The target was a VapC family toxin from a type II toxin-antitoxin system in the Terrabacteria group. The site spanned helical residues and neighboring loops, with one strand residue at its edge.

Target sequence: MSKWVLDASALLVLLNREPGSDKVEEALAKGASVTAVNLSEVVAKLNDAGMPEQAIRQALGALPMTVVDFDEDLAYRAGLLRQATRGAGLSLGDRACLALAQRTGVAALTADRGWTTLKVNVSVRAVR

Starting antibody Fv: VH: EVQLVESGGGLVQPGGSLRLSCAASGFTLSDRLIHWVRQAPGKGLEWVAYIYPSRSSTDYADSVKGRFTISADTSKNTAYLQMNSLRAEDTAVYYCARDRSKAPDLILLGLAYWGQGTLVTVSS VL: DIQMTQSPSSLSASVGDRVTITCRASQDIRFFLAWYQQKPGKAPKLLIYSASILESGVPSRFSGSGSGTDFTLTISSLQPEDFATYYCQQRDGYKITFGQGTKVEIK

Folding the sequences together gives this model.
Amino acid sequence: MSKWVLDASALLVLLNREPGSDKVEEALAKGASVTAVNLSEVVAKLNDAGMPEQAIRQALGALPMTVVDFDEDLAYRAGLLRQATRGAGLSLGDRACLALAQRTGVAALTADRGWTTLKVNVSVRAVR
Amino acid sequence: EVQLVESGGGLVQPGGSLRLSCAASGFTLSDRLIHWVRQAPGKGLEWVAYIYPSRSSTDYADSVKGRFTISADTSKNTAYLQMNSLRAEDTAVYYCARDRSKAPDLILLGLAYWGQGTLVTVSS
Amino acid sequence: DIQMTQSPSSLSASVGDRVTITCRASQDIRFFLAWYQQKPGKAPKLLIYSASILESGVPSRFSGSGSGTDFTLTISSLQPEDFATYYCQQRDGYKITFGQGTKVEIK
């Protein structure tokens, strides 16, 4: 069972070896999930940087994380989170991460410290 | 076309100072992580310093810390390496280099862009 | 700091030989390793990034493998233009470290 839900920014911290990457590694070791929406965001970033598909699949496929489909239940949860998060300017991907954390009752891990002040019924931790 | 051009090398006595320049074209230097890498005659590559202007981040190799200062001038799209208290072991060709990544916030792919190098000789 | 140890420091080889160069990191760097070729009087040239991905324009006789702490650069059939010095490089945050280099000389 996953203990964490990662957003795209947390994954990029790990991949770019930024400060806080050790916390993401620890989360992966304890069990982590990522939505397919957040995975797509990371894939796009790496591809824009010039990384070919084979290298992207190799890098992401090596990570011990569970990719969770963005289903109808998560779509409703993410949509309903918009009111509570509208002042923070969260994307659909950000709300998908929070929606999965809400559904599973585990904490969301992000590089965006602004999430730690959100008035949502989700535990949030910043990597740095 | 991405280009990096070093200048400012020359002959200097021990204890002296030099300032190297790394002029960038084809990209906005302040958005990128720029490295200085040196190579003493007949020796290997040694990392010296980086600057990441948009992140206000710099760091140095232990061998130069306290003596060298890296900076950037965004109006000239140029990075600088101020080298003080020079020693004979600082004799090297100095290169500036940048990652191959097309995205400024991703820097993990490898140094694809290098200048031609500028020679610094520290000798009595 | 992460140390990179290359082996061998030099080797002599003939055209057509298979050449293998190794690089060992002092701690796990996953696949974040690059290989460079350098010829006398020239800047280094990126050959391989992400341990195994060839840079554009690099001949297919070059290949990279490994992950974690042990990495290998292989030249499957050495050509006259491949006599050069080769370096591995890793990144720890924004700081980077090179191996000490491997000089490939004509026999």

Numbering is sequential along each chain. Antibody residues carry VH or VL, and unprefixed residues belong to the target. All structures and binding outcomes were predictions of the interface, with no experiment behind them. Each variant was built on and compared with the baseline, the best design up to that point.

## Variant 1

VH L108F replaced a CDR-H3 leucine that only grazed L15 and N16. The edit was predicted to strengthen binding and entered the baseline. The phenylalanine packed against L15, N16, L46 and M51, so the larger ring probably filled a mostly hydrophobic patch more completely.

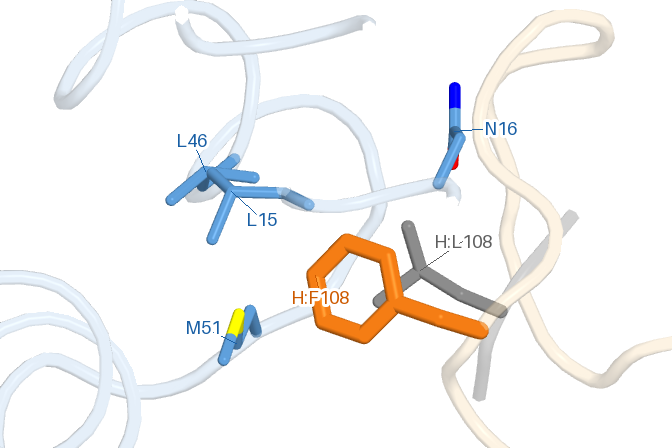
VH L108F beside L15, N16, L46 and M51, with the old side chain gray, the new one orange and target residues blue. The close-ups each come from a single predicted structure, whose polar contacts are dashed; the text counts only contacts that most of the models share.

## Variant 2

VL F31V + VL F32L changed two CDR-L1 rings, the first resting on A59 and the second on L15 and R17. The pair was computed to be unfavorable. The valine held no steady contact, and the leucine kept only R17. New hydrogen bonds elsewhere apparently did not repay the lost packing, though neither edit was tested alone.

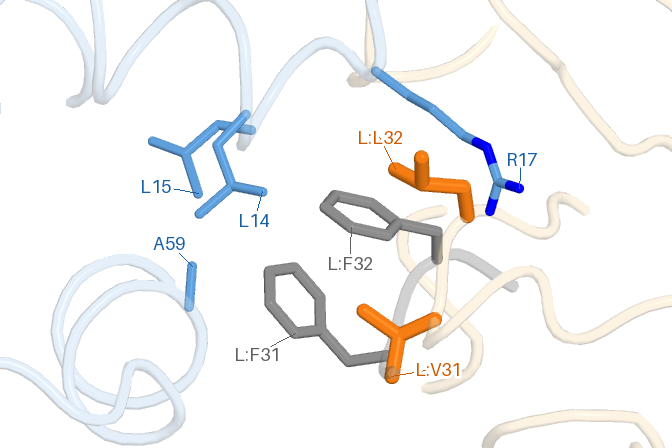
VL F31V + VL F32L with L14, L15, R17 and A59.

## Variant 3

VH L109G removed a CDR-H3 side chain that lay against M51. Binding was predicted to weaken sharply. No reliable pose emerged, leaving the new contacts unknown. Glycine may have both cost hydrophobic packing and loosened the loop.

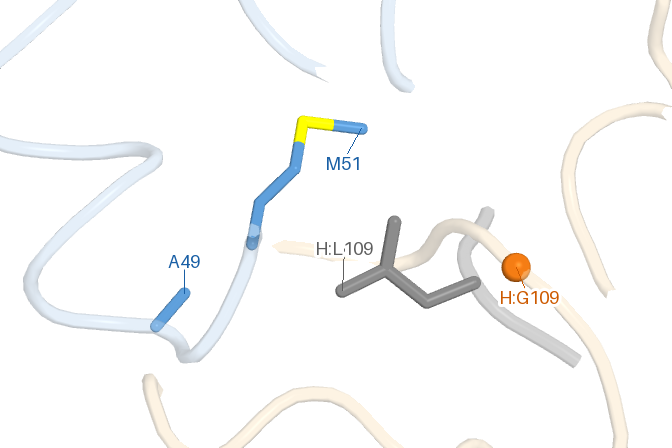
VH L109G near A49 and M51.

## Variant 4

VH L106V shortened a CDR-H3 leucine that touched K45, L46 and A49. This was computed to be favorable and was carried forward. Valine kept all three partners, while VH D105 gained packing on K45 and VL G93 a backbone hydrogen bond with R17. The compact side chain may have let its neighbors settle closer.

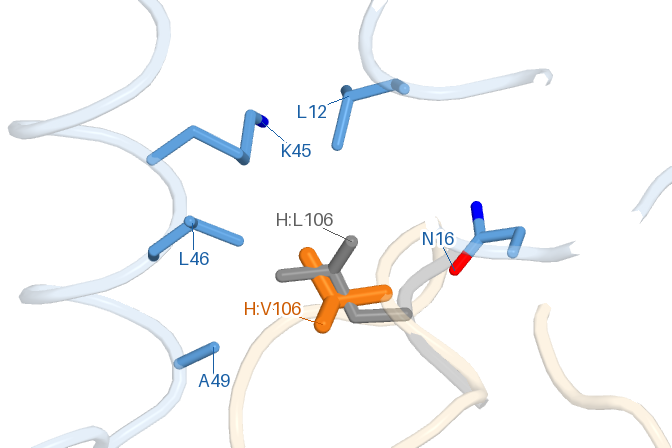
VH L106V among L12, N16, K45, L46 and A49.

## Variant 5

VL I53Y + VL Y94N altered a CDR-L2 isoleucine on A55 and a CDR-L3 tyrosine that packed on E18 and P19 and hydrogen-bonded to E18. Together they were predicted to weaken binding greatly. The new tyrosine reached Q54, A55 and Q58, hydrogen-bonding to the last, but the asparagine had no lasting contact. Losing the ring over E18 and P19 was a plausible cause, though it was not isolated.

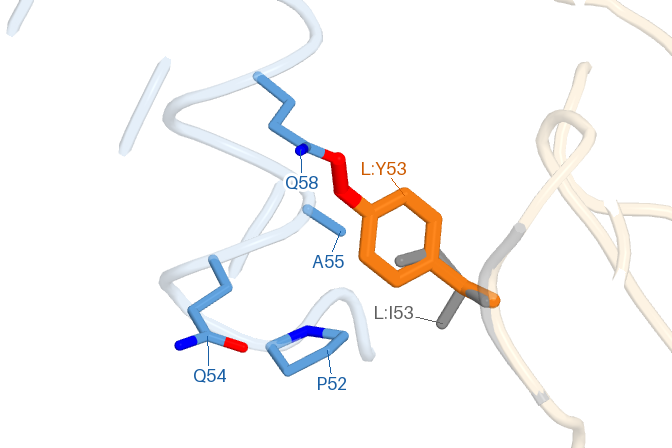
VL I53Y facing P52, Q54, A55 and Q58.

## Variant 6

VH A103R + VH V106G changed a CDR-H3 alanine on A49 and the valine on K45, L46 and A49. The result was computed to be strongly unfavorable. The pose shifted, with arginine lying on D48 and A49 and glycine making only a backbone hydrogen bond to N16. VH D105 and VH I107 lost their own bonds to N16. Added bulk, lost packing or both could have unseated the loop.

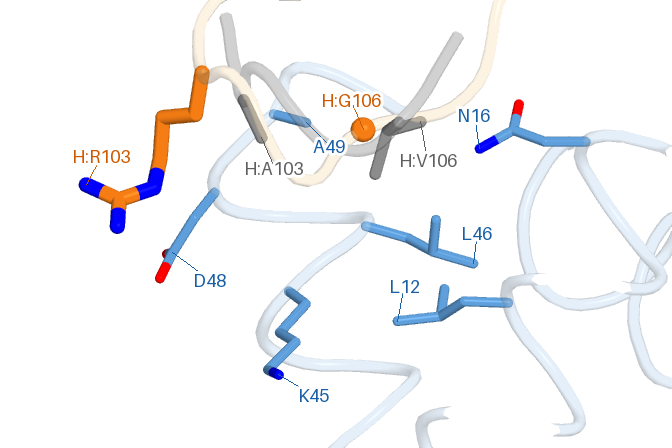
VH A103R + VH V106G with L12, N16, K45, L46, D48 and A49.

## Variant 7

VH F108Q put an amide in place of the ring contacting L15, N16, L46 and M51. A large weakening of binding was predicted. Glutamine found no stable partner, and although VH I107 picked up L15 and L46, VH D105 lost its hydrogen bond to N16. A polar side chain seemed poorly suited to this greasy patch.

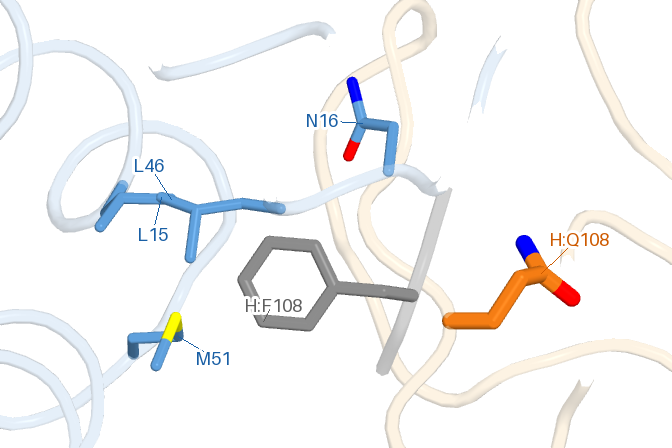
VH F108Q beside L15, N16, L46 and M51.

## Variant 8

VL R91K exchanged a CDR-L3 arginine that packed on N16, hydrogen-bonded to its backbone and used its own backbone to bond with R17. The edit was computed to be neutral, and the baseline stood. Lysine lost the packing but kept both hydrogen bonds, which suggested that either long donor could serve.

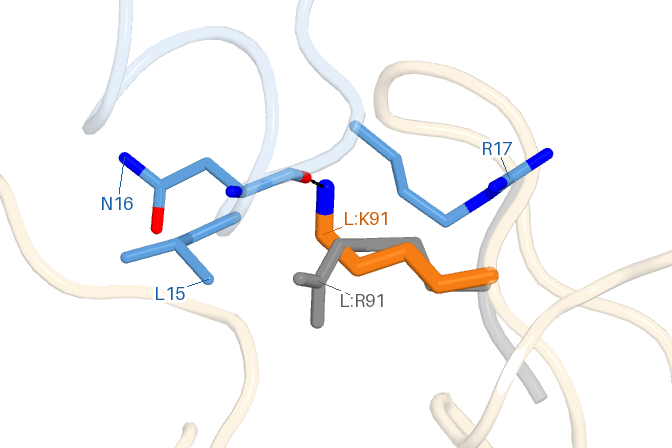
VL R91K next to L15, N16 and R17.

## Variant 9

VH K102M replaced a CDR-H3 lysine that packed on A49 and shared a backbone-to-backbone hydrogen bond with it. Predicted binding was essentially unchanged, and the lysine stayed. Methionine preserved both contacts, neither of which called for a charge.

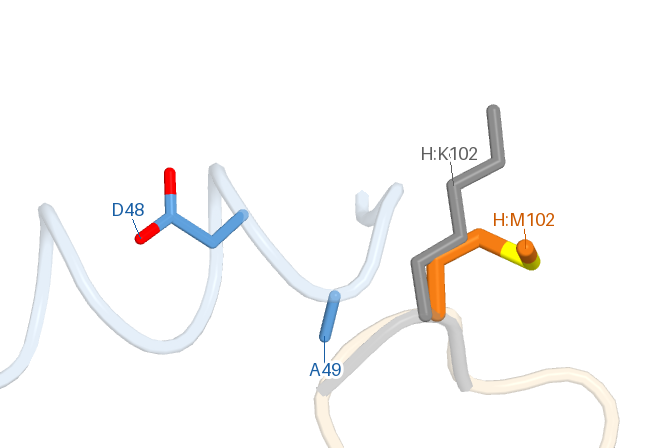
VH K102M near D48 and A49.

## Variant 10

VH F108L + VL D92S swapped out the ring on L15, N16, L46 and M51, along with a CDR-L3 aspartate that only brushed R17 in this baseline. The combination was computed to be highly unfavorable. Leucine packed on just L15 and M51, and serine remained marginal to R17. Reduced packing and the loss of a negative charge near R17 could both have contributed.

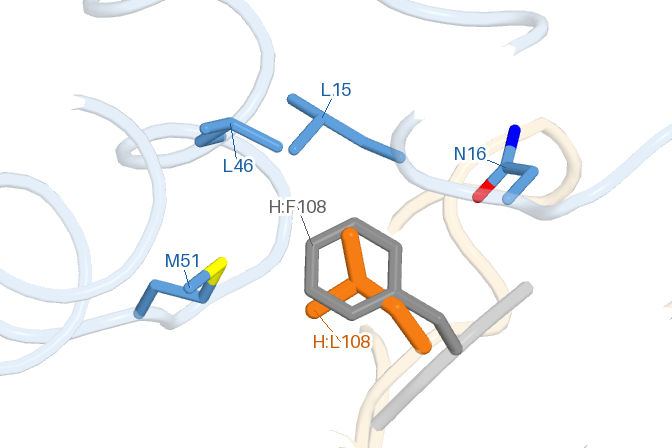
VH F108L, one edit of the pair, with L15, N16, L46 and M51.

## Variant 11

VL G93E added a side chain to a CDR-L3 glycine whose backbone bonded with that of R17. It was predicted to weaken binding. The bond survived and glutamate packed on E18 and P19, so lost contacts were not the explanation. Placing an acid beside E18, or restricting the backbone, may have been the cost.

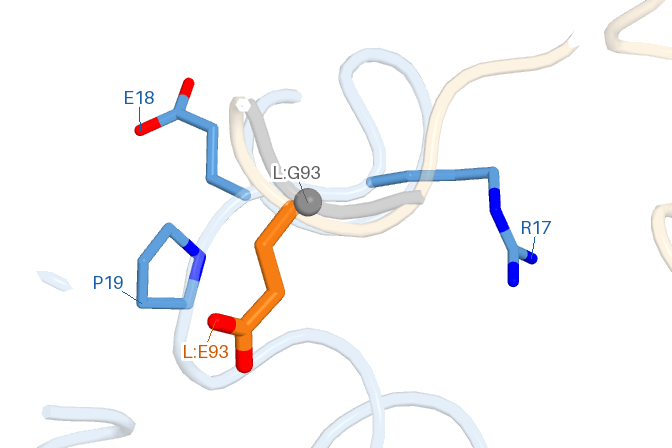
VL G93E alongside R17, E18 and P19.

## Variant 12

VH R100S + VH F108L changed a CDR-H3 arginine that now barely reached A49 and G50, plus the ring on L15, N16, L46 and M51. The pair was computed to be about neutral and was not kept. Serine skimmed A49, while leucine packed on L15 and M51 and gained a backbone hydrogen bond to N16. That bond, or removal of the arginine, may have offset the smaller hydrophobic side chain.

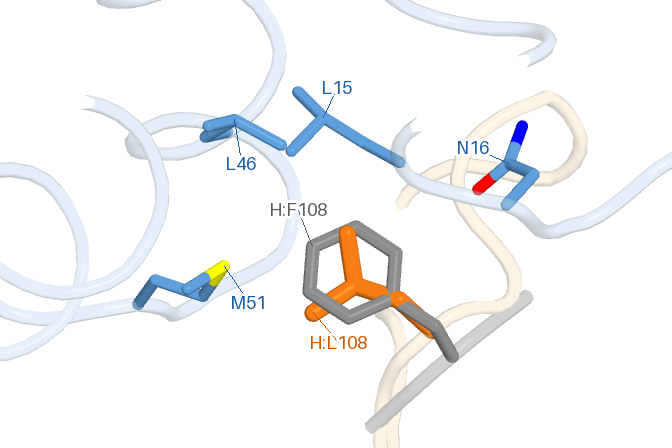
VH F108L from this pair, shown against L15, N16, L46 and M51.

## Variant 13

VH R100A + VL D28W replaced the same arginine at the fringe of A49 and G50, and a CDR-L1 aspartate scarcely touching R17. These edits were predicted to strengthen binding, and both joined the baseline. Neither new side chain made a firm contact. Elsewhere, VH L109 gained A49 and VL R30 formed a salt bridge with D22 while nearing the like-charged R17, and some packing on K45 and L15 was lost. Any benefit was probably indirect and could not be assigned to one edit.

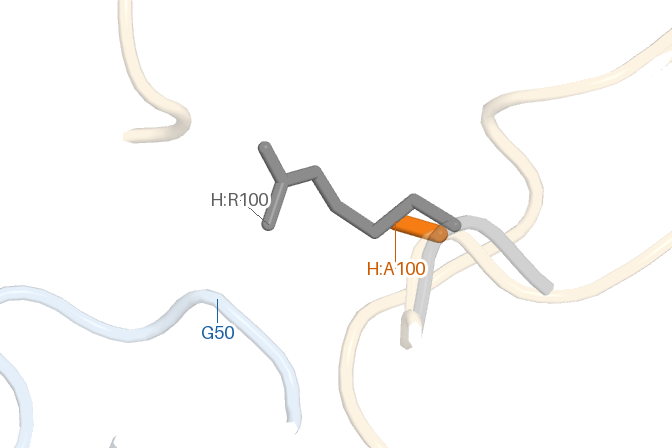
VH R100A, one of the two edits, near G50.

## Variant 14

VH I107Q replaced a CDR-H3 isoleucine that packed on N16 and bonded to it through the backbone. The edit was computed to be unfavorable. Glutamine kept the hydrogen bond but not the packing, and the VL R30 bridge to D22 and a VL S52 bond to Q58 disappeared. The branched nonpolar side chain probably helped seat the loop.

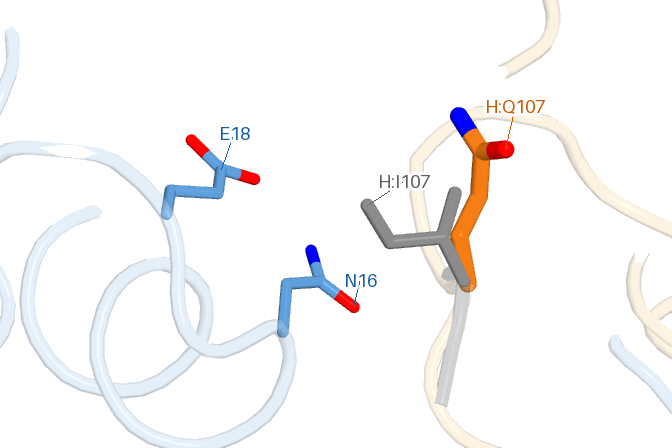
VH I107Q near N16 and E18.

## Variant 15

VH K102M was applied to the newer baseline, where lysine still packed on A49 and bonded with its backbone. This time binding was predicted to weaken. Methionine again kept both contacts, so local chemistry did not explain the difference. Packing on K45 and L15 returned, but the VL R30 bridge to D22 was lost, hinting at an indirect effect.

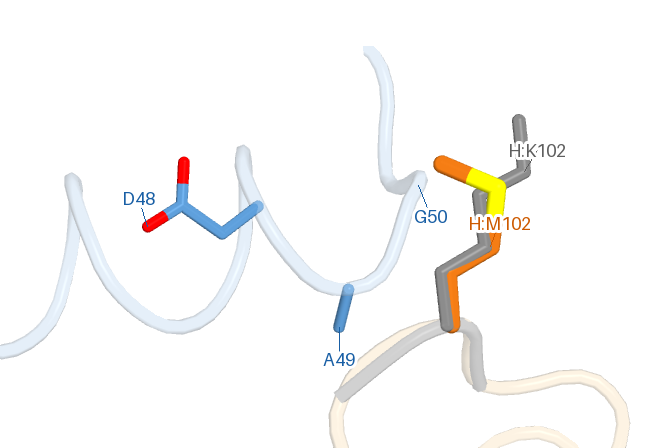
VH K102M with D48, A49 and G50.

## Variant 16

VL R30L removed a CDR-L1 arginine that formed salt bridges with D22 and E25, packed on E25 and sat close to R17. The change was computed to be unfavorable. Leucine made only glancing contact with L14 and E25. Attraction to the two acids had likely outweighed any repulsion from R17.

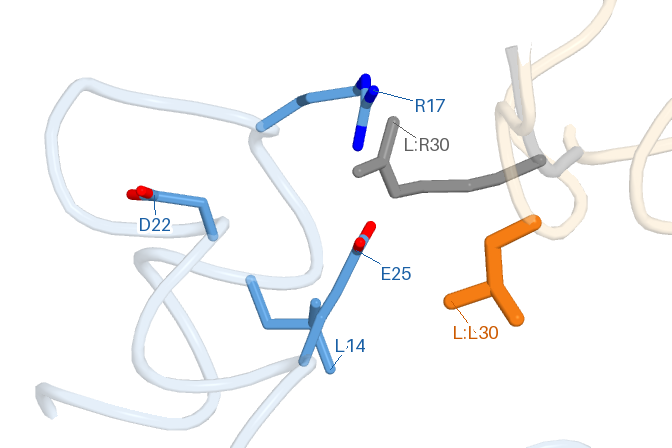
VL R30L among L14, R17, D22 and E25.

## Variant 17

VH V106L restored the starting leucine where valine now touched L46 and A49. The reversal was predicted to weaken binding substantially. Leucine added K45, but the VL R30 bridge to D22 and the VL S52 backbone bond to Q58 were lost. As in variant 4, valine appeared to fit better, perhaps because extra length disturbed the wider interface.

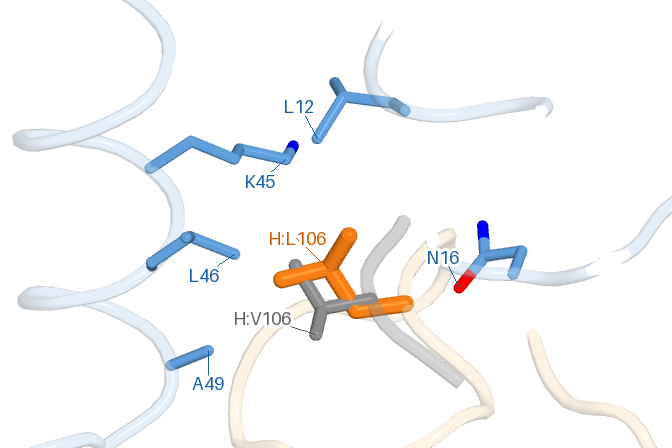
VH V106L with L12, N16, K45, L46 and A49.

## Final design

The best design was variant 13, carrying VH R100A + VH L106V + VH L108F + VL D28W. It was predicted to bind far more strongly than the start, with a confidently modelled interface.

Final Fv: VH: EVQLVESGGGLVQPGGSLRLSCAASGFTLSDRLIHWVRQAPGKGLEWVAYIYPSRSSTDYADSVKGRFTISADTSKNTAYLQMNSLRAEDTAVYYCARDASKAPDVIFLGLAYWGQGTLVTVSS VL: DIQMTQSPSSLSASVGDRVTITCRASQWIRFFLAWYQQKPGKAPKLLIYSASILESGVPSRFSGSGSGTDFTLTISSLQPEDFATYYCQQRDGYKITFGQGTKVEIK

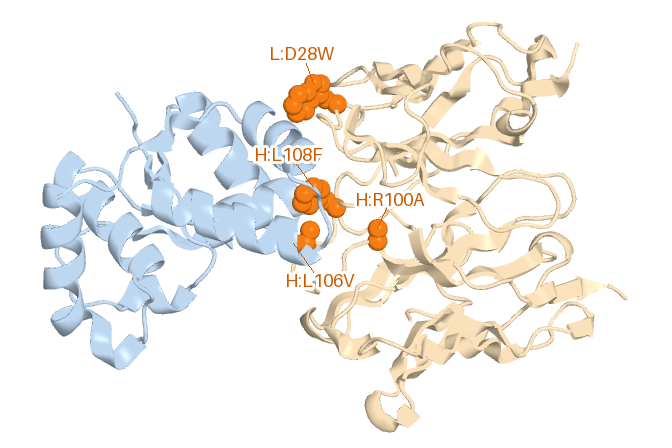
The final complex, with the target pale blue, the antibody pale orange and side chains that differ from the start as orange spheres.

## What the predictions favored

CDR-H3 carried the core of the interface. The predictions favored a large hydrophobe at VH 108 against L15, L46 and M51, with phenylalanine best and leucine tolerated in one pairing. They preferred compact valine at VH 106, isoleucine at VH 107 on N16, and leucine at VH 109 on A49 and M51. VH D105 held a salt bridge with K45, and backbone hydrogen bonds anchored the loop to N16 and A49. Lysine remained the safer choice at VH 102, while VH 100 did not need its arginine.

On VL, the models favored a positive side chain at VL 30 for D22 and E25, and either arginine or lysine at VL 91 for the N16 backbone. Paired edits gave weaker support for keeping the rings at VL 31, VL 32 and VL 94 and the acid at VL 92.

The changes to avoid were glutamine at VH 107 or VH 108, glycine in the hydrophobic stretch of CDR-H3, extra length at VH 106, and glutamate at VL 93 beside E18. Additional contacts alone did not guarantee stronger predicted binding.